# A minibinder against a DUF2383 domain-containing protein

The starting design is a 65-residue helical minibinder against a DUF2383 domain-containing protein from Catalimonadaceae. All complexes here are computer models, and the binding outcomes are predicted from them rather than measured.

Target: MSKKLEVLSQLNSLLTKSIDAKKGYHKAAEEIDDPSIKGLFMCLAEQRENFRKSTREEIRFLGGEPNTGPMDPDYIQEAFAQPDLLILLNTVDQTLENCLRHELNSLAQYAEGMADADESTRNLIVGQRESVKLALHDLKSLRTSAKLTL

Starting design: NSRRDALMILLRALRRLAPQIRRDVRKFKERRDGGDEDIRDLKESYRQIAKLKPMVREVLKELPK

Co-folded model of the target and the binder:
Amino acid sequence: MSKKLEVLSQLNSLLTKSIDAKKGYHKAAEEIDDPSIKGLFMCLAEQRENFRKSTREEIRFLGGEPNTGPMDPDYIQEAFAQPDLLILLNTVDQTLENCLRHELNSLAQYAEGMADADESTRNLIVGQRESVKLALHDLKSLRTSAKLTL
Amino acid sequence: NSRRDALMILLRALRRLAPQIRRDVRKFKERRDGGDEDIRDLKESYRQIAKLKPMVREVLKELPK
Repeated sequence: MSKKLEVLSQLNSLLTKSIDAKKGYHKAAEEIDDPSIKGLFMCLAEQRENFRKSTREEIRFLGGEPNTGPMDPDYIQEAFAQPDLLILLNTVDQTLENCLRHELNSLAQYAEGMADADESTRNLIVGQRESVKLALHDLKSLRTSAKLTL
Repeated sequence: NSRRDALMILLRALRRLAPQIRRDVRKFKERRDGGDEDIRDLKESYRQIAKLKPMVREVLKELPK
């Protein structure tokens, strides 16, 4: 497989992850009544939407065809909460745990190198990876603050 | 105050997000190959963040330390 096709495949995988993460954060925000926690989830959903747009543009610039939606439509349900589990575990702490697990998985996806990619593509992905690391830090900080309240 | 801590975290996230959007918008405008819809959408996202930051700041002013 050509190095360019491998880069495009990886970009499309990250694009799909961004689509799924946006939906997951938006759904998590719907389950939260606290305006500041809801606001953070909405902010992270917007961050992932911006990742989607930027990654889509990079794929097009490289001559590829961007994916239009998630490859696995059940990914959101599995990653952020299954409907039955979400109903039973309807707490801020459990919602944060689901988001933390999803972000750790996303960070692992971004940790795979794109050594064969052009500098422009690598800079985009490194920037997104750093943003995921900071989001993970914010979620961990929020979880610690929420536990102290409970 | 856990509510104050959560708002400080939110404000930090919003402050981080705006420069990322601006960098991407600059990159895509310089290429001139990007879709105008994507650039317009990213600019709109930036405007929404710009509206939200001062609202969070005002709420923080009203919370006890």

The binder's first helix runs from the target's Leu40 and Leu142, past Cys43, to a polar stretch around Ser54 and Glu58. Its second helix lies beside the target's Asn50 and Lys53. Each design modifies the working design, meaning the best one so far.

## N1P/Q48K

Neither Asn1, at the binder's tip, nor Gln48, in its second helix, touches the target steadily. Scoring N1P/Q48K suggests better binding, and this becomes the working design. Pro1 packs against the target's Ile37, Leu142, Ser145 and Ala146, while Lys48 makes no lasting contact. The proline ring plausibly covers a hydrophobic patch, though neither replacement is tested alone.

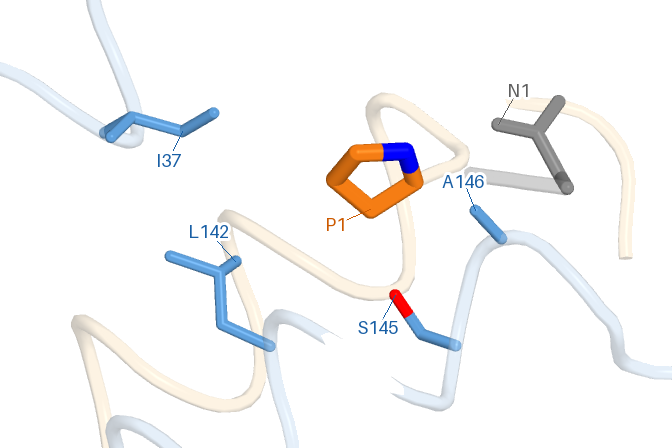
N1P by target Ile37, Leu142, Ser145 and Ala146, with the old binder overlaid on the new pose (old side chain gray, new orange, target residues blue). Only one of the repeated predictions is pictured each time, with dashes for its possible hydrogen bonds; a bond that most other predictions lack is treated as absent in the text.

## R12Q/A13V/I21L

In the binder's first helix, Arg12 forms a salt bridge with target Asp138, Ala13 grazes Leu40, Cys43 and Asp138, and Ile21 brushes Asn50. Modeling suggests that R12Q/A13V/I21L greatly loosens binding, so the working design stands. No reliable placement emerges. Losing the charge pair or crowding position 13 could each be responsible.

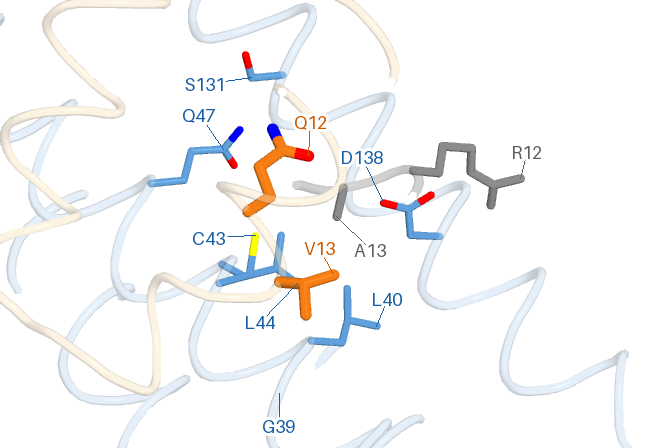
R12Q and A13V overlaid on the earlier pose, near target Leu40, Cys43 and Asp138.

## L10N

The binder's Leu10 rests on target Gly39 and Leu40. With L10N, the predicted association deteriorates sharply, and leucine stays. The model cannot dock this variant with confidence. A short polar amide is probably a poor cover for this nonpolar surface.

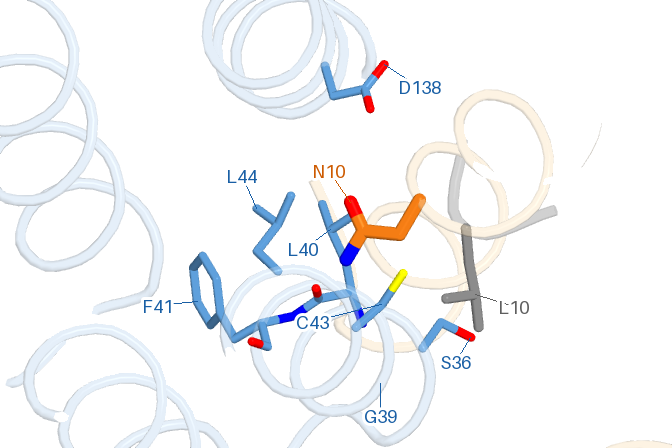
L10N overlaid on the earlier pose, near target Ser36, Gly39 and Leu40.

## D38W

Asp38, in the binder's second helix, pairs with target Arg56 but also sits near the negative Glu57. Owing to D38W, the complex is predicted to weaken, and the replacement is dropped. Trp38 packs against Glu57 and hydrogen-bonds to it, but the salt bridge goes, as does the bond from binder Gln20 to target Gln47. A bulky ring may suit this charged area less well.

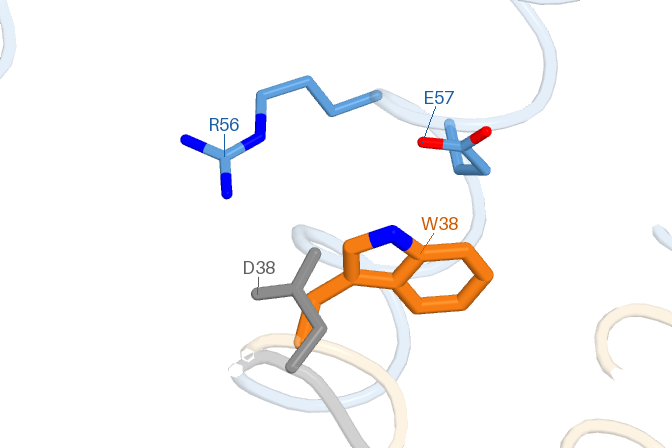
D38W beside target Arg56 and Glu57.

## L10W

This replacement puts tryptophan where the binder's Leu10 meets target Gly39 and Leu40. L10W renders the binder more potent in the prediction and enters the working design. Trp10 keeps both contacts, reaches target Ser36 and hydrogen-bonds to the Gly39 backbone. Glycine has no side chain, which likely leaves room for a broad ring to lie against the helix.

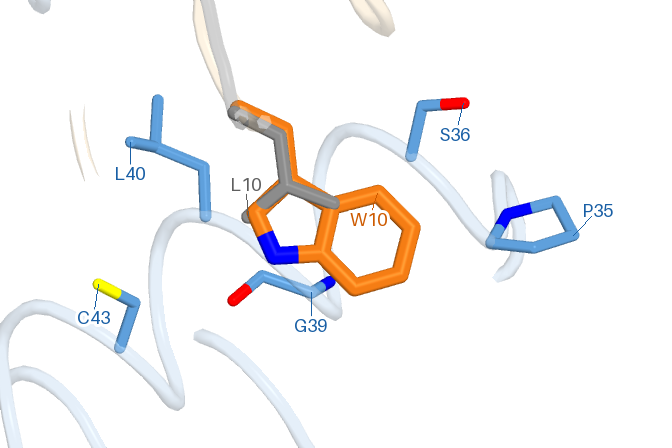
L10W among target Pro35, Ser36, Gly39, Leu40 and Cys43.

## K27R

In the working design, the binder's Lys27 only skims target Ser120. Predicted binding shows essentially no change with K27R, so lysine remains. Arg27 forms a salt bridge with target Glu58, hydrogen-bonds to Ser120 and packs on Leu124. These added contacts do not explain the flat result.

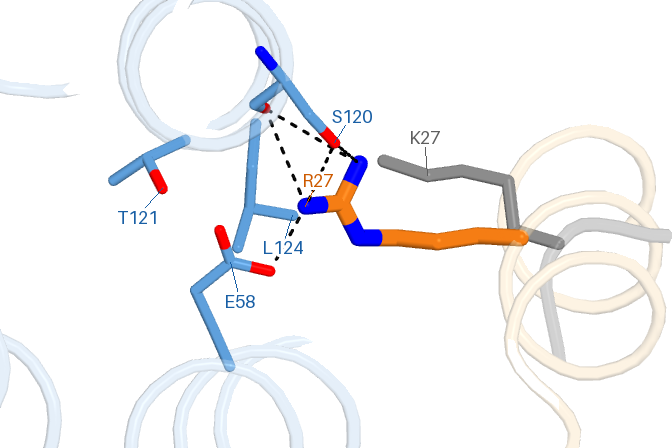
K27R near target Glu58, Ser120 and Leu124.

## F28A

Late in the binder's first helix, Phe28 lies across target Lys53, Ser54 and Glu57. Scoring F28A suggests far poorer binding, and it is set aside. Ala28 hardly reaches Glu57, and the binder's Asp38 and Asp41 lose their hold on Lys53. The ring probably covers the carbon portions of these polar side chains and steadies neighboring contacts.

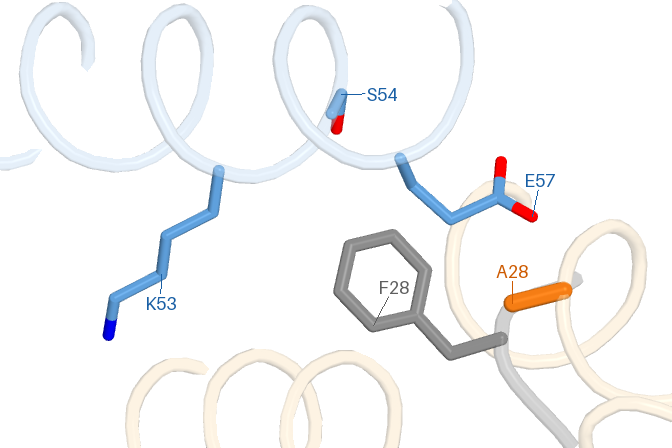
F28A facing target Lys53, Ser54 and Glu57.

## R3E/D38E/L42F

The binder's Arg3 has no stable target partner, Asp38 now leans on target Lys53, and Leu42 packs on Asn50 and Lys53. The modeled complex suggests that R3E/D38E/L42F loosens binding considerably, and none is kept. Glu3 grazes target Ser36, Glu38 pairs with Arg60 but approaches the like-charged Glu57, and Phe42 contacts only Lys53. Repulsion or awkward packing may contribute, but this design cannot separate them.

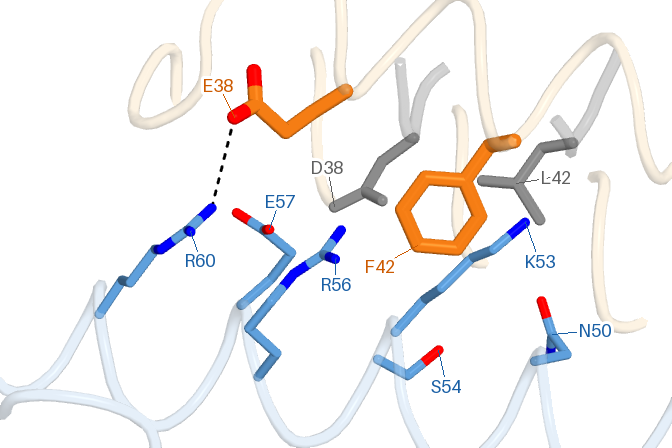
D38E and L42F near target Asn50, Lys53, Glu57 and Arg60.

## A13V/R31A/D38N

The binder's Ala13 lightly touches target Leu40, Cys43 and Asp138, and Asp38 rests on Lys53. Binder Arg31 pairs with Glu58, packs on Phe61 and hydrogen-bonds to Ser120. With A13V/R31A/D38N, the predicted association falls off steeply, leaving the working design as it is. No dependable pose is found. Removing the well-connected arginine is one plausible cause, and Val13, shared with an earlier unplaced design, is another.

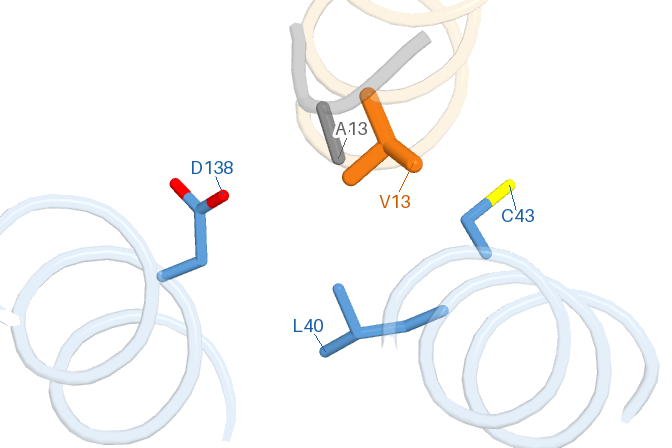
A13V beside target Leu40, Cys43 and Asp138.

## D24S/G35N/D41E

The binder's Asp24 just reaches target Asn50, Gly35 in the connecting loop has no steady partner, and Asp41 forms a salt bridge with Lys53. Owing to D24S/G35N/D41E, the modeled complex strengthens, and all three join the working design. Ser24 hydrogen-bonds to target Asn50 and Ser54, while Asn35 brushes Glu57. Glu41 keeps the salt bridge and adds packing on Lys53, despite nearing Glu49. The hydroxyl and the longer acid may both help, though neither is isolated.

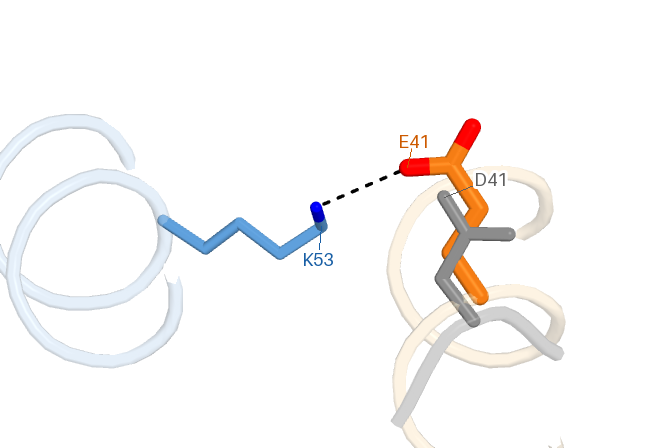
D41E beside target Lys53.

## L7I/I9A/R12K

The binder's Leu7 touches target Ser36, Ile9 packs among Leu40, Asp138, Ser141 and Leu142, and Arg12 pairs with Asp138. L7I/I9A/R12K is predicted to render the binder far less potent and is discarded. Its position on the target becomes uncertain. Shrinking Ile9 is the likeliest cause, since the other replacements conserve side-chain character, but this is an inference.

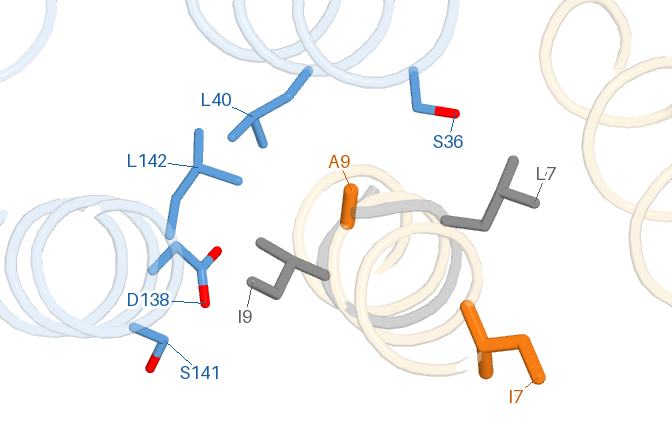
L7I and I9A overlaid on the earlier pose, near target Ser36, Leu40, Asp138 and Leu142.

## W10Y/S24T

The binder's Trp10 covers target Ser36, Gly39 and Leu40, and Ser24 bonds to Asn50 and Ser54. For W10Y/S24T, the computed change in binding is negligible, so the working design is retained. Tyr10 keeps the packing on Gly39 and Leu40 but loses Ser36 and the backbone hydrogen bond. Thr24 preserves both of serine's bonds. Another aromatic ring and another small hydroxyl appear adequate, at least together.

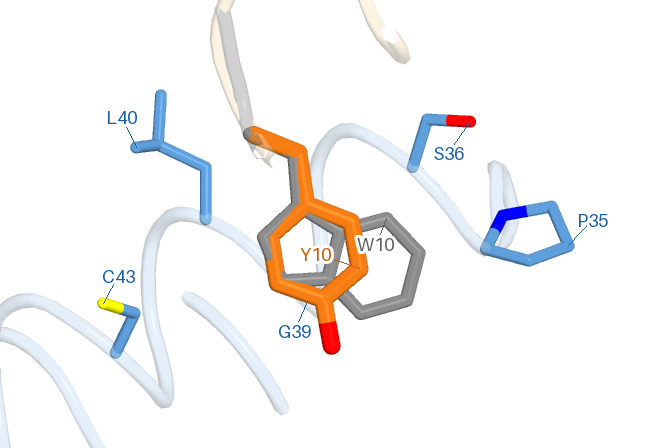
W10Y among target Ser36, Gly39 and Leu40.

## L14K

Leu14, in the binder's first helix, packs on target Cys43. Scoring L14K suggests much poorer binding, and leucine is kept. The model offers no trustworthy arrangement of the two proteins. Lysine would probably bury an unpaired charge at a hydrophobic contact.

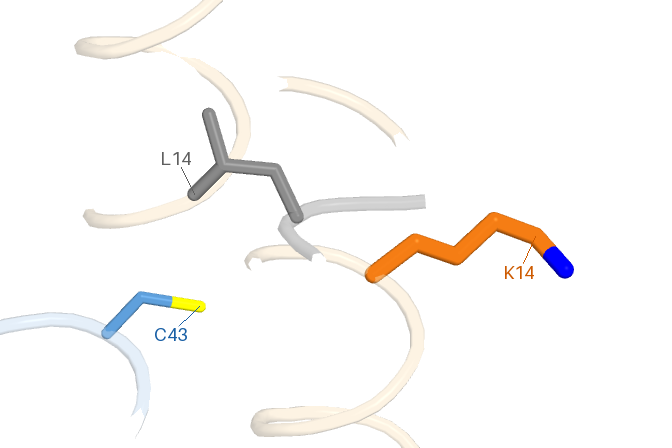
L14K overlaid on the earlier pose, beside target Cys43.

## W10T/F28Q

The binder's Trp10 lies on target Ser36, Gly39 and Leu40, and Phe28 on Lys53, Ser54 and Glu57. The modeled complex suggests that W10T/F28Q greatly loosens binding, so both rings stay. Thr10 still touches Gly39 and Leu40 and bonds to the target backbone, while Gln28 retains only Glu57. Lost nonpolar coverage would fit the L10N and F28A results, although each replacement's share is unknown.

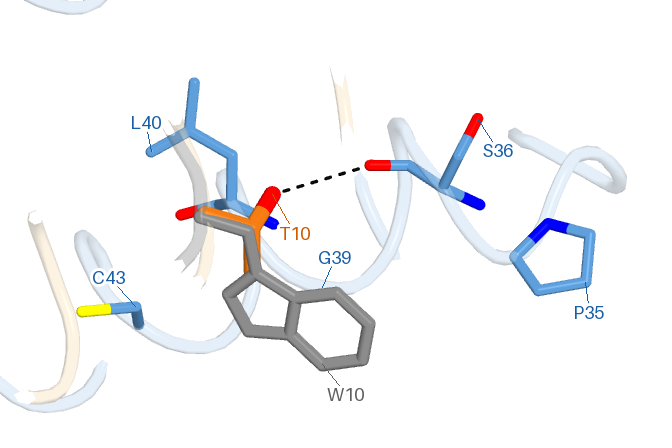
W10T among target Ser36, Gly39 and Leu40.

## L42F

The binder's Leu42 now packs only on target Lys53. With L42F alone, the association seems to deteriorate greatly in the model, and it is not adopted. Phe42 touches both Asn50 and Lys53, but binder Phe28 and Asp38 lose contact with Lys53, and Arg31 with Glu57. The larger ring may disturb its neighbors, which could also account for the R3E/D38E/L42F result.

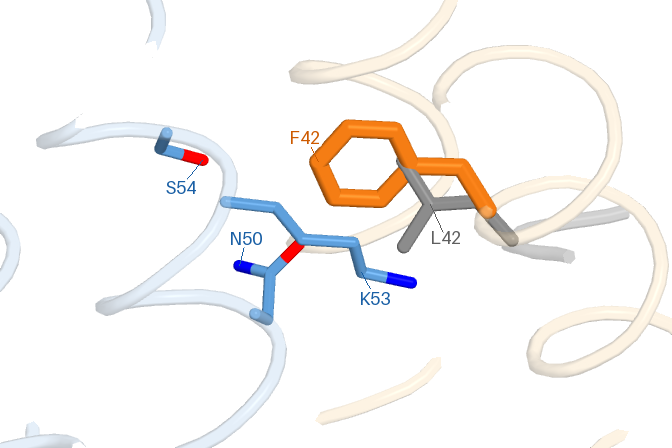
L42F near target Asn50, Lys53 and Ser54.

## S24N

The binder's Ser24 hydrogen-bonds to target Asn50 and Ser54. After S24N, the complex is predicted to hold about as before, and serine stays. Asn24 bonds to Asn50, including its backbone, and gives up Ser54. The site seems to accept several small, neutral hydrogen-bonding groups.

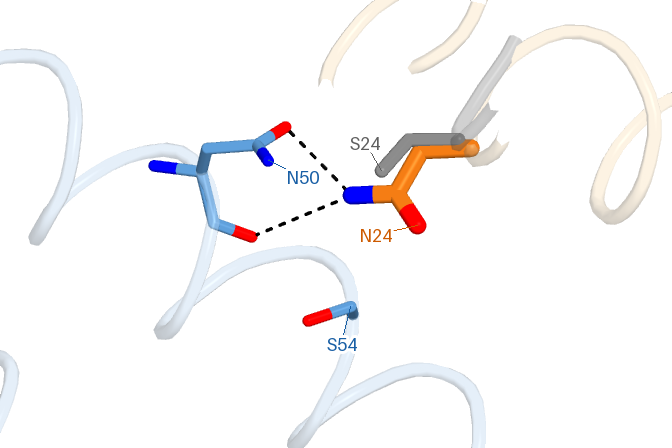
S24N beside target Asn50 and Ser54.

## The resulting design

The best design carries N1P/L10W/D24S/G35N/D41E/Q48K. Its predicted binding is far better than that of the starting design, and its interface is modeled with confidence.

Final design: PSRRDALMIWLRALRRLAPQIRRSVRKFKERRDGNDEDIRELKESYRKIAKLKPMVREVLKELPK

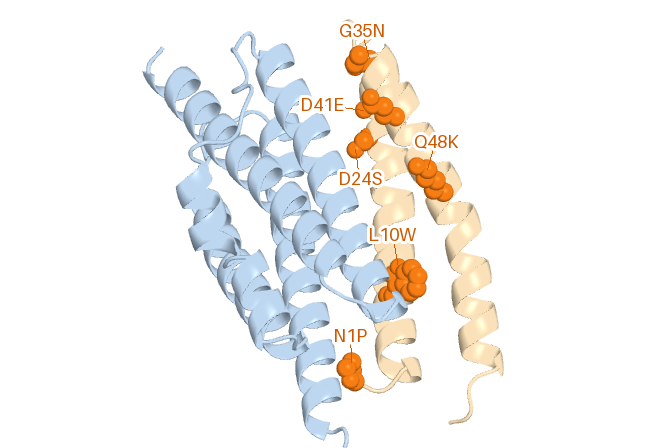
The whole final complex, with the target pale blue, the binder pale orange and side chains that differ from the start as orange spheres.

## What this target wants from a binder

The predictions favor hydrophobic coverage along the binder's first helix: an aromatic ring at position 10 over target Gly39 and Leu40, leucine at 14 against Cys43, and phenylalanine at 28 across Lys53, Ser54 and Glu57. Pro1 and Ile9 appear to extend that coverage toward target Leu142, though they are only tested alongside other replacements.

Polar groups complete the modeled interface. Binder Arg12 and Arg16 pair with target Asp138, Lys27 and Arg31 with Glu58, and Glu41 with Lys53. Position 24 accepts serine, threonine or asparagine near target Asn50, and position 27 accepts lysine or arginine.

The predictions disfavor a small polar residue at binder position 10, lysine at 14, a smaller side chain at 28, tryptophan at 38 and phenylalanine at 42. Valine at 13 and the loss of Ile9, Arg12 or Arg31 are suspect on combined evidence only. An added contact does not by itself improve predicted binding, particularly when neighboring contacts are lost.